# Antibody Fv variants against a Streptomyces carrier domain-containing protein

Target sequence: MLNARESIEAEIVRLVQGAGGDAPALSLTTDLVGLGLTSLMFAELLIGMEMELGVDPFQGETSIVEMRTVGDLVTAYDDALAAASARA

Starting Fv: VH: QVQLVQSGAEVKKPGSSVKVSCKASGGSLRNYAISWVRQAPGQGLEYLGEVSPRFGLTNYNKKFKGRVTITADKSTSTAYMELSSLRSEDTAVYYCARTIRQRGNSKYDFDYWGQGTMVTVSS VL: DVVMTQSPLSLPVTLGQPASISCRSSQSLVNYNGINYLNWFQQRPGQSPRRLIYKASNRDSGVPDRFSGSGSGTDFTLKISRVEAEDVGVYYCMQGLYNPPTFGQGTKLEIK

In silico complex, binder last:
């Protein structure tokens, strides 16, 4: 299985450090709101994840607003990756 | 050939609300934000907030948070700004403006502007 | 909020002469990648703002080369090498780095 968690965590660290913050300690239970990401940084995260992983889990009814934790994002991308692999 | 086309002028009573639309067309990019900026007669420019239509992500100037609601319809590439509890001080031209979103660009640049929507609040 | 201060606020200029507009930011506009997020806009009478300069010094497409931007950090300048009649209007600087984005007060350029 492609490791969406590692990609998501790396992009979050990159964004936080790019805004002048320290590298956050991340886990699947880390609350996205608590990371200090602006809405603009969230948009950049999602664009970066689509570029890295080649899938977009949010084109349908699933909304980024429903994502609360890092784990929620990982699950959304893992599900999208699994669906894409099943088509191969 | 990016175009931002706004809805027409509005005349409103104090205490009411106004909703202005901004449709983006003519570009190939799907990752952008639509920001709202107003200009009272003879005055400078003031940012209200924005939405990224693809994601529904919003940002608000806290000066207007509580009175301004910004939404988008991603299927029509249209953003909406609603300002409630209108006062005479809210009389202004309301512009929409675009910022391209891409990796490494969490910034504001307003590369294209709509034609403006005059909102007049009079008693 | 980041305060943007323009000088002068009124700029009467003789046709064909140079013009210079100063913009100062209360905070540095350089981010971690060395880019200055300072934009300049022109608003001709009765028109929407039009972006002239982005990232302090880059001219937008279709902007005449008599317009140039310079500066870094907190101090920025827009120059017009030879003012033409069509340059009449109000010029705004804007910082695009910090939330919310903020504008200078505007500089009204007039032909005298």
């Amino acid at each position: 299985m492609l490791n969406a968690r590692e990609s998501i965590e790396a992009e979050i660290v990159r964004l936080v450090q790019g805004a002048g913050g320290d590298a956050p300690a991340l886990s699947l239970t880390t609350d996205l709101v608590g990371l200090g990401l602006t809405s603009l940084m969230f948009a950049e995260l999602l664009i970066g994840m689509e570029m890295e992983l080649g899938v977009d889990p949010f084109q349908g009814e699933t909304s980024i607003v429903e994502m609360r934790t890092v784990g929620d994002l990982v699950t959304a991308y893992d599900d999208a990756l699994a669906a894409a692999s099943a088509r191969a | 050939q990016v175009q931002l086309v706004q809805s027409g002028a509005e005349v409103k009573k104090p205490g009411s609300s106004v909703k202005v639309s901004c449709k983006a067309s003519g570009g190939s990019l799907r990752n952008y934000a639509i920001s709202w900026v107003r200009q009272a007669p003879g005055q400078g420019l003031e940012y209200l907030g924005e939405v990224s239509p693809r994601f529904g992500l919003t940002n608000y100037n806290k000066k207007f948070k509580g009175r301004v609601t910004i939404t988008a319809d991603k299927s029509t590439s249209t953003a909406y700004m609603e300002l409630s509890s209108l006062r005479s001080e809210d009389t202004a031209v309301y512009y929409c403006a675009r910022t391209i979103r891409q990796r490494g660009n969490s910034k504001y640049d307003f590369d294209y502007w709509g034609q403006g929507t005059m909102v007049t609040v009079s008693s | 909020d980041v305060v943007m201060t323009q000088s002068p606020l009124s700029l009467p200029v003789t046709l064909g002469q140079p013009a210079s507009i100063s913009c100062r930011s209360s905070q540095s506009l350089v981010n971690y990648n060395g880019i200055n997020y300072l934009n300049w806009f022109q608003q001709r009478p009765g028109q929407s703002p039009r972006r002239l300069i982005y990232k302090a010094s880059n001219r937008d497409s279709g902007v005449p080369d008599r317009f140039s931007g310079s500066g870094s950090g907190t101090d920025f300048t827009l120059k017009i090498s030879r003012v033409e009649a069509e340059d009449v209007g109000v010029y705004y600087c804007m910082q695009g780095l910090y939330n919310p984005p903020t504008f200078g007060q505007g500089t009204k350029l007039e032909i005298k």

The prefixes H: and L: mark the binder's heavy and light chains, and unprefixed residues belong to the target. Numbering is sequential along each chain. All contacts and outcomes here come from computed structures and their interfaces, not from measurements.

The site centres on the target helix running from S39 to E52. It presents nonpolar side chains such as L40, F42, A43, L46 and I47, with the acids E44, E50 and E52 and the loop residue D56 nearby. In the starting Fv, the heavy-chain loops cover this helix and CDR-L1 reaches G18. Each step mutates the incumbent, the best design so far, and is compared with it.

## 1. H:R54N + H:G104K + H:N105H

Taken as a set, H:R54N + H:G104K + H:N105H appears to strongly disfavor predicted binding. In the incumbent, H:R54 forms salt bridges with E50 and D56, the H:G104 backbone hydrogen-bonds to E44, and H:N105 only grazes E44. The variant cannot be placed reliably, so losing those polar links is a plausible cause but an inferred one. The start remains the incumbent.

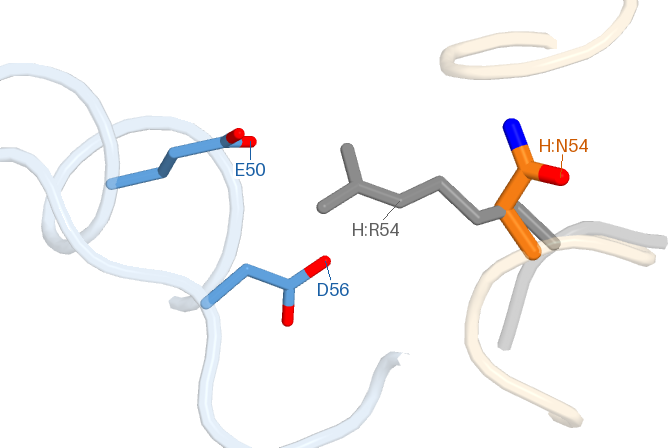
H:R54N overlaid on the earlier pose beside E50 and D56, with the old side chain gray, the new one orange and target residues blue. Only one of the repeated predictions is pictured each time, with dashes for its possible hydrogen bonds; the text goes by what most predictions agree on, which may be fewer bonds.

## 2. H:L57D + H:R101W + H:S106R

Once H:L57D + H:R101W + H:S106R is introduced, the modelled interaction weakens sharply, and the variant is dropped. Beforehand, H:L57 rests on F42 and A43, H:R101 meets L40, and H:S106 touches L40 and M41 while hydrogen-bonding to E44. The new pose is too uncertain to read. A charge against a nonpolar patch, or a long arginine in a serine's space, could each be costly.

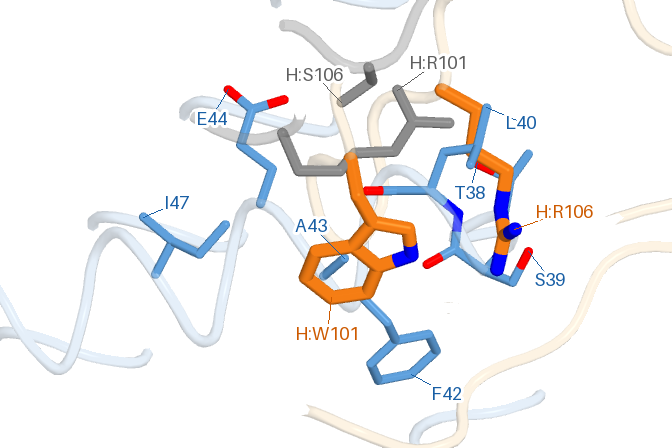
H:S106R and H:R101W overlaid on the earlier pose, with target residues including L40, A43, E44 and I47.

## 3. H:R101V + H:Q102L + L:Y32S

The H:R101V + H:Q102L + L:Y32S variant, set against the incumbent, is a stronger predicted binder and replaces it. Where arginine met only L40, H:V101 lies against A43, E44 and I47, suggesting that a branched hydrophobe suits this face of the helix. H:L102 stays peripheral, and L:S32 gives up most of the tyrosine's contact with G18.

Elsewhere, S39 exchanges a hydrogen bond with the H:T58 backbone for one with H:E50, and H:S106 leaves M41. No single mutation can be given the credit.

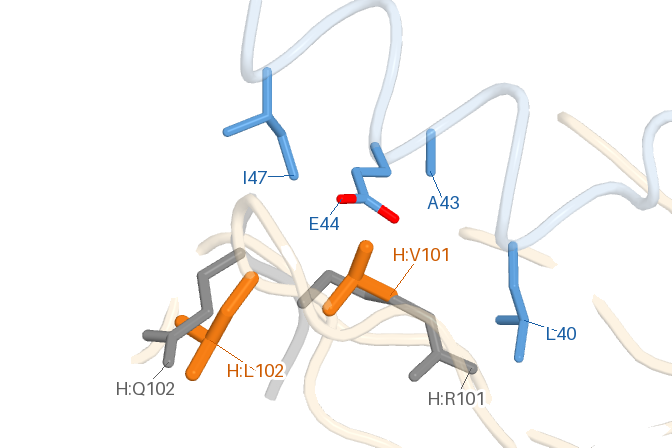
H:R101V and H:Q102L with L40, A43, E44 and I47.

## 4. H:V101I + L:N31Y

The expectation is that H:V101I + L:N31Y strengthens binding, and both mutations carry forward. One carbon larger than valine, H:I101 keeps A43, E44 and I47 and also reaches L40. L:Y31 lies against G18, replacing the asparagine's hydrogen bond to that residue's backbone. Glycine leaves a flat patch that a ring can cover, so either mutation may help by burying more surface.

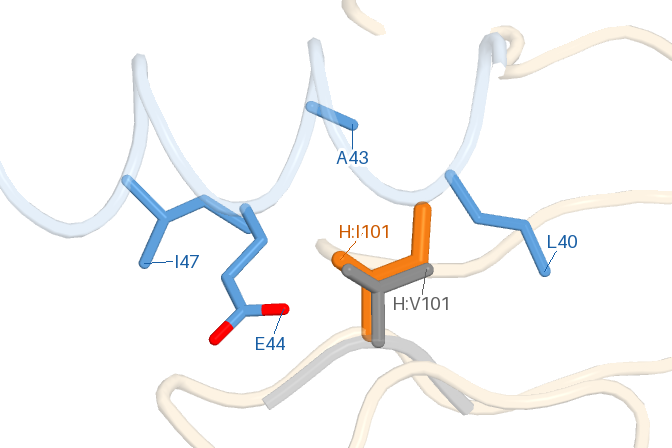
H:V101I with L40, A43, E44 and I47.

## 5. H:S52V + H:L102Q

Taken together, H:S52V + H:L102Q appears to favor binding in the model, giving a new incumbent. Serine only brushes A43, whereas H:V52 sits against both S39 and A43. H:Q102 restores the starting residue and, like the leucine, hardly reaches E44. Closer packing by valine is the likelier explanation, though it is not tested alone.

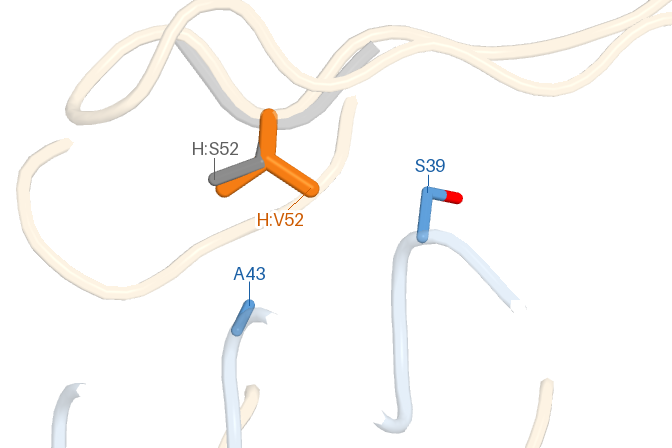
H:S52V with S39 and A43.

## 6. H:L57W + H:Y108W

With H:L57W + H:Y108W in place, the predicted interaction weakens, so the incumbent stays. H:W57 retains S39, F42 and I64 but loses A43. H:W108 adds T38 to its contact with L40, and L:Y31 gains a hydrogen bond to the G18 backbone. The added contacts do not yield a better design, perhaps because a rigid indole fits beside A43 less well than leucine.

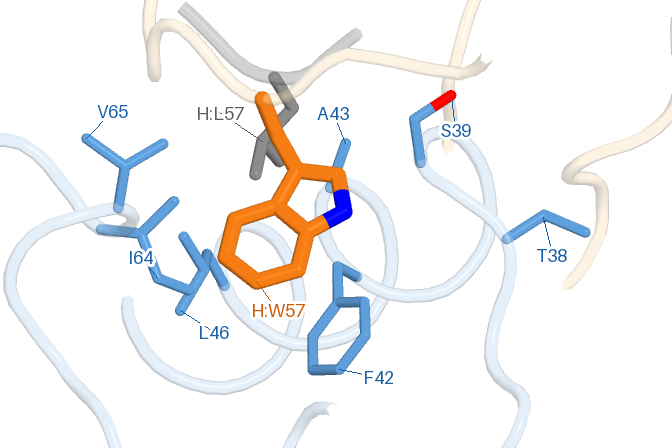
H:L57W with target residues including S39, F42, A43 and I64.

## 7. H:I101W + H:G104H + H:Y108M

The H:I101W + H:G104H + H:Y108M variant is predicted to bind far more weakly than the incumbent and is set aside. H:W101 and H:M108 keep their predecessors' partners. H:H104, however, loses the backbone hydrogen bond to E44 and only skims R14 and E44, while H:S106 stops packing against E44. Glycine may let the loop approach this acid closely, although tryptophan's bulk could also disturb the fit.

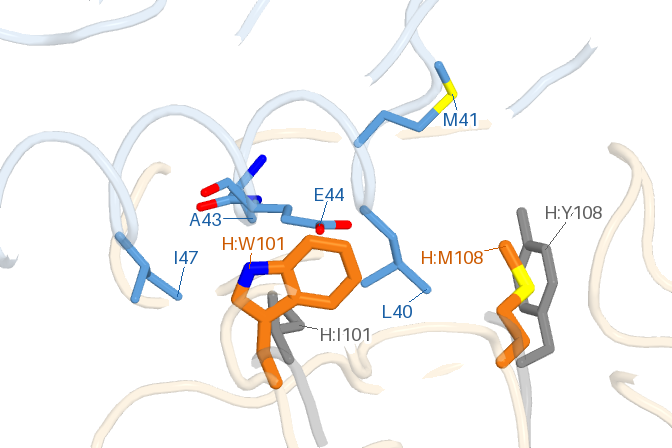
H:I101W and H:Y108M with L40, M41, A43, E44 and I47.

## 8. H:R103S + H:K107G

H:R103S + H:K107G is expected to leave binding about unchanged, and the incumbent is kept. H:R103 forms salt bridges with E11 and E52 and lies along G48 and M51, whereas serine makes only glancing contacts. H:K107 and H:G107 both barely reach L40, which gains H:T99 as a partner and loses H:S106. The arginine also sits near the positive R14, so relief of that repulsion may offset the lost bridges.

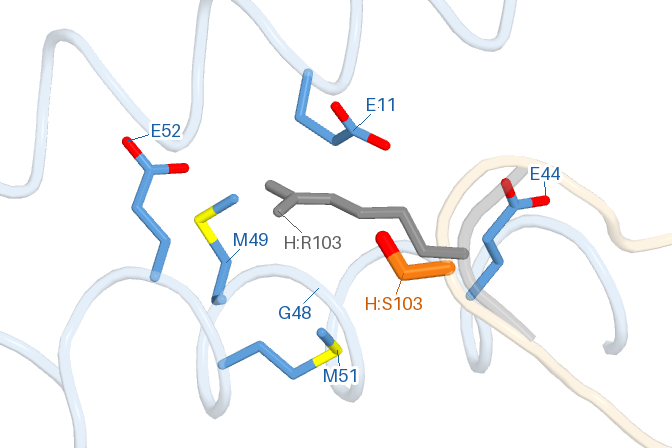
H:R103S with target residues including E11, G48, M51 and E52.

## 9. H:F55V + H:I101L + H:R103K

As a group, H:F55V + H:I101L + H:R103K appears to heavily disfavor modelled binding and is not kept. H:V55 holds L46 but trades A43 for I64. H:L101 keeps A43 and loses L40, E44 and I47, and H:K103 bridges to E11 but no longer to E52. H:N31 also leaves I47, and H:L57 leaves S39 and A43. Leucine and isoleucine are the same size, so branching may matter at H:101, though the other mutations could share in this broad loosening.

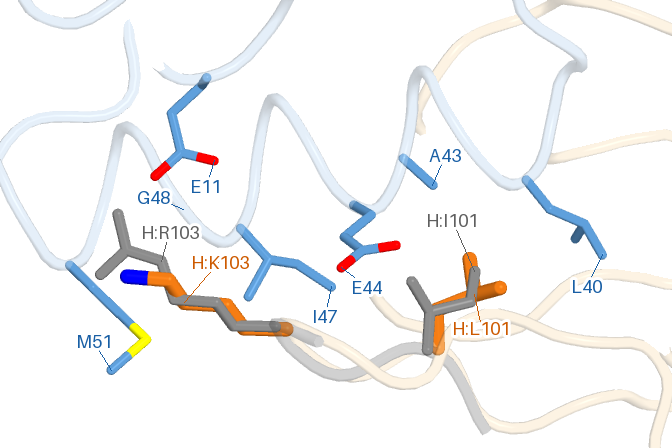
H:R103K and H:I101L with target residues including E11, L40, A43, I47 and M51.

## 10. H:R54N + H:S106M

Once H:R54N + H:S106M is introduced, the computed interaction weakens greatly, and the incumbent stands. The shorter, neutral H:N54 loses the salt bridges to E50 and D56 and finds no stable partner. H:M106 still touches E44 but lacks serine's hydrogen bond to it and its contact with L40. Both mutations remove polar links to target acids, which probably explains the drop.

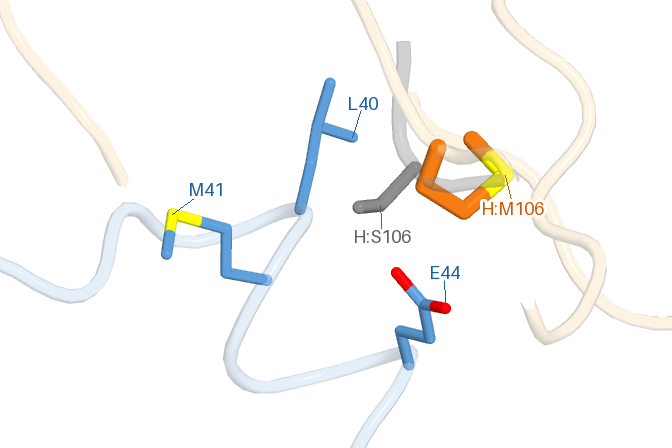
H:S106M with L40, M41 and E44.

## 11. H:G104N + H:S106L

Set against the incumbent, H:G104N + H:S106L is a weaker predicted binder and goes no further. H:N104 preserves the backbone hydrogen bond to E44 and adds a hydrogen bond to R14. H:L106 still meets L40 and E44 but has no hydroxyl to offer the acid, and H:R103 slips off M51. The missing serine hydrogen bond is a reasonable suspect, as in step 10.

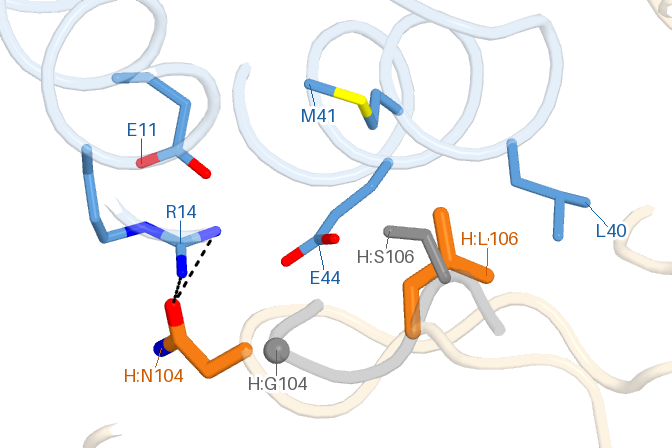
H:S106L and H:G104N with E11, R14, L40, M41 and E44.

## 12. H:G56R + H:T99R

The prediction is that H:G56R + H:T99R weakens binding severely, so neither is adopted. H:G56 grazes V65, while arginine there makes no lasting contact. H:R99 engages L40 more than threonine does, but H:V52 loses S39 and H:L57 loses I64. Long charged side chains in place of small ones may push CDR-H2 out of position.

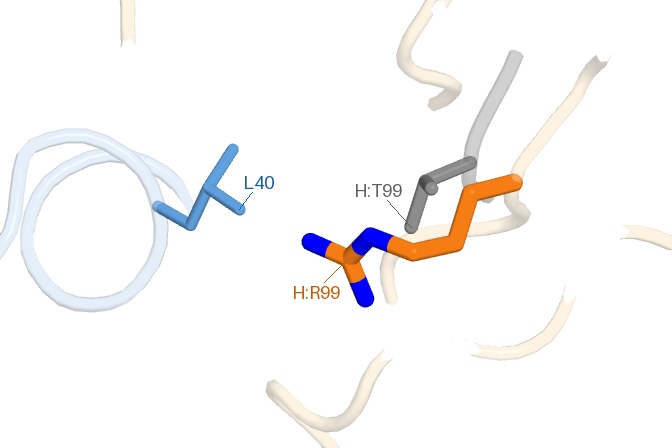
H:T99R with L40.

## 13. L:Y31I + L:S32T

Taken as a pair, L:Y31I + L:S32T appears neutral for predicted binding, and the incumbent is unchanged. L:I31 covers G18 as tyrosine does, and L:T32 loses serine's already faint contact with it. This suggests that the G18 patch does not require an aromatic ring.

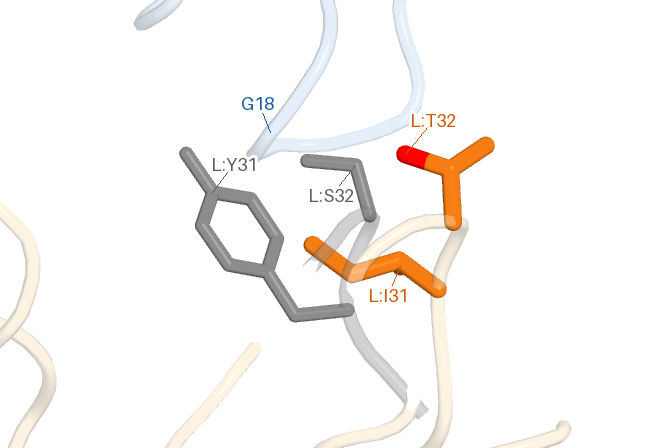
L:Y31I and L:S32T with G18, the old binder overlaid on the new pose.

## 14. H:V52I + H:L57K + L:Y31N

After H:V52I + H:L57K + L:Y31N is introduced, the modelled interaction becomes far weaker, and the variant is discarded. H:I52 adds L40 to valine's contacts, but H:K57 loses A43 and I64, and L:N31 scarcely reaches G18. Placing a charge on a largely nonpolar patch and uncovering G18 could both contribute, and crowding by H:I52 is not excluded.

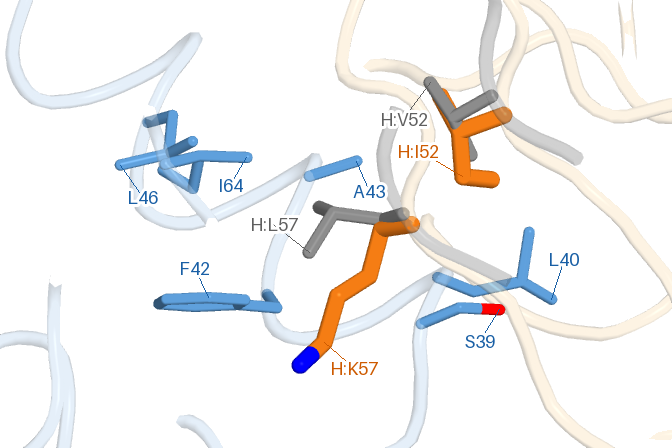
H:L57K and H:V52I with S39, L40, F42, A43, L46 and I64.

## 15. H:L57I + H:R103S + L:Y31N

The H:L57I + H:R103S + L:Y31N variant is a weaker computed binder than the incumbent, which is retained. H:I57 keeps all of leucine's partners, H:S103 loses the salt bridges to E11 and E52, and L:N31 has no steady hold on the target. Since H:R103S is tolerated alongside H:K107G in step 8, suspicion falls more on the uncovered G18 or on a subtle misfit of H:I57.

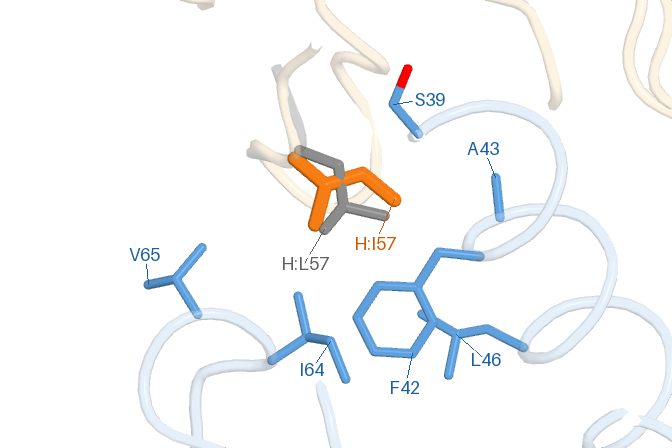
H:L57I with S39, F42, A43, L46, I64 and V65.

## Final design

The best design overall is the step 5 variant: VH: QVQLVQSGAEVKKPGSSVKVSCKASGGSLRNYAISWVRQAPGQGLEYLGEVVPRFGLTNYNKKFKGRVTITADKSTSTAYMELSSLRSEDTAVYYCARTIIQRGNSKYDFDYWGQGTMVTVSS VL: DVVMTQSPLSLPVTLGQPASISCRSSQSLVYSNGINYLNWFQQRPGQSPRRLIYKASNRDSGVPDRFSGSGSGTDFTLKISRVEAEDVGVYYCMQGLYNPPTFGQGTKLEIK

It differs from the start by H:S52V + H:R101I + L:N31Y + L:Y32S. It is predicted to bind far better than the start, with moderate confidence in the modelled interface.

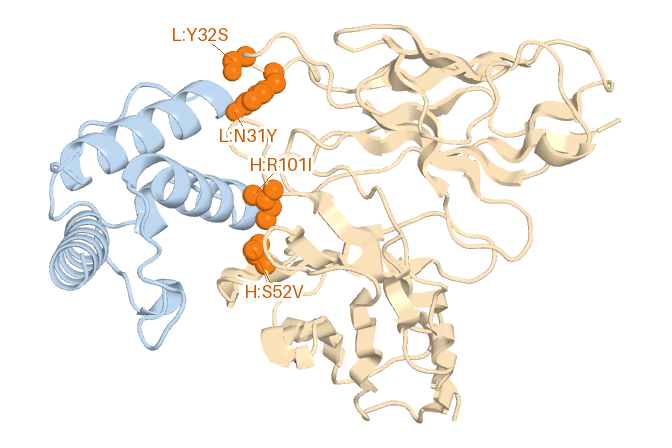
The final complex, with the target pale blue, the binder pale orange and side chains that differ from the start as orange spheres.

## What the target wants

Every step combines mutations, so preferences at single positions are inferences. On the central helix, the predictions favor closely fitted aliphatic side chains: H:I101 across L40, A43, E44 and I47, H:V52 on S39 and A43, and H:L57 on S39, F42, A43 and I64. The rings of H:F55, on A43 and L46, and H:Y108, on L40, extend this packing. At L:31, either tyrosine or isoleucine serves to cover G18.

Around that core, the predictions favor polar partners for the target's acids: a long positive side chain, H:R54, for E50 and D56, and the small H:G104 and H:S106 for hydrogen bonds to E44. The salt bridges of H:R103, close to R14, seem more dispensable.

The lower-ranked variants suggest avoiding charge or bulk at H:57, leucine or tryptophan at H:101, arginine at H:56 and H:99, larger residues at H:104 and H:106, loss of the charge at H:54, and asparagine at L:31.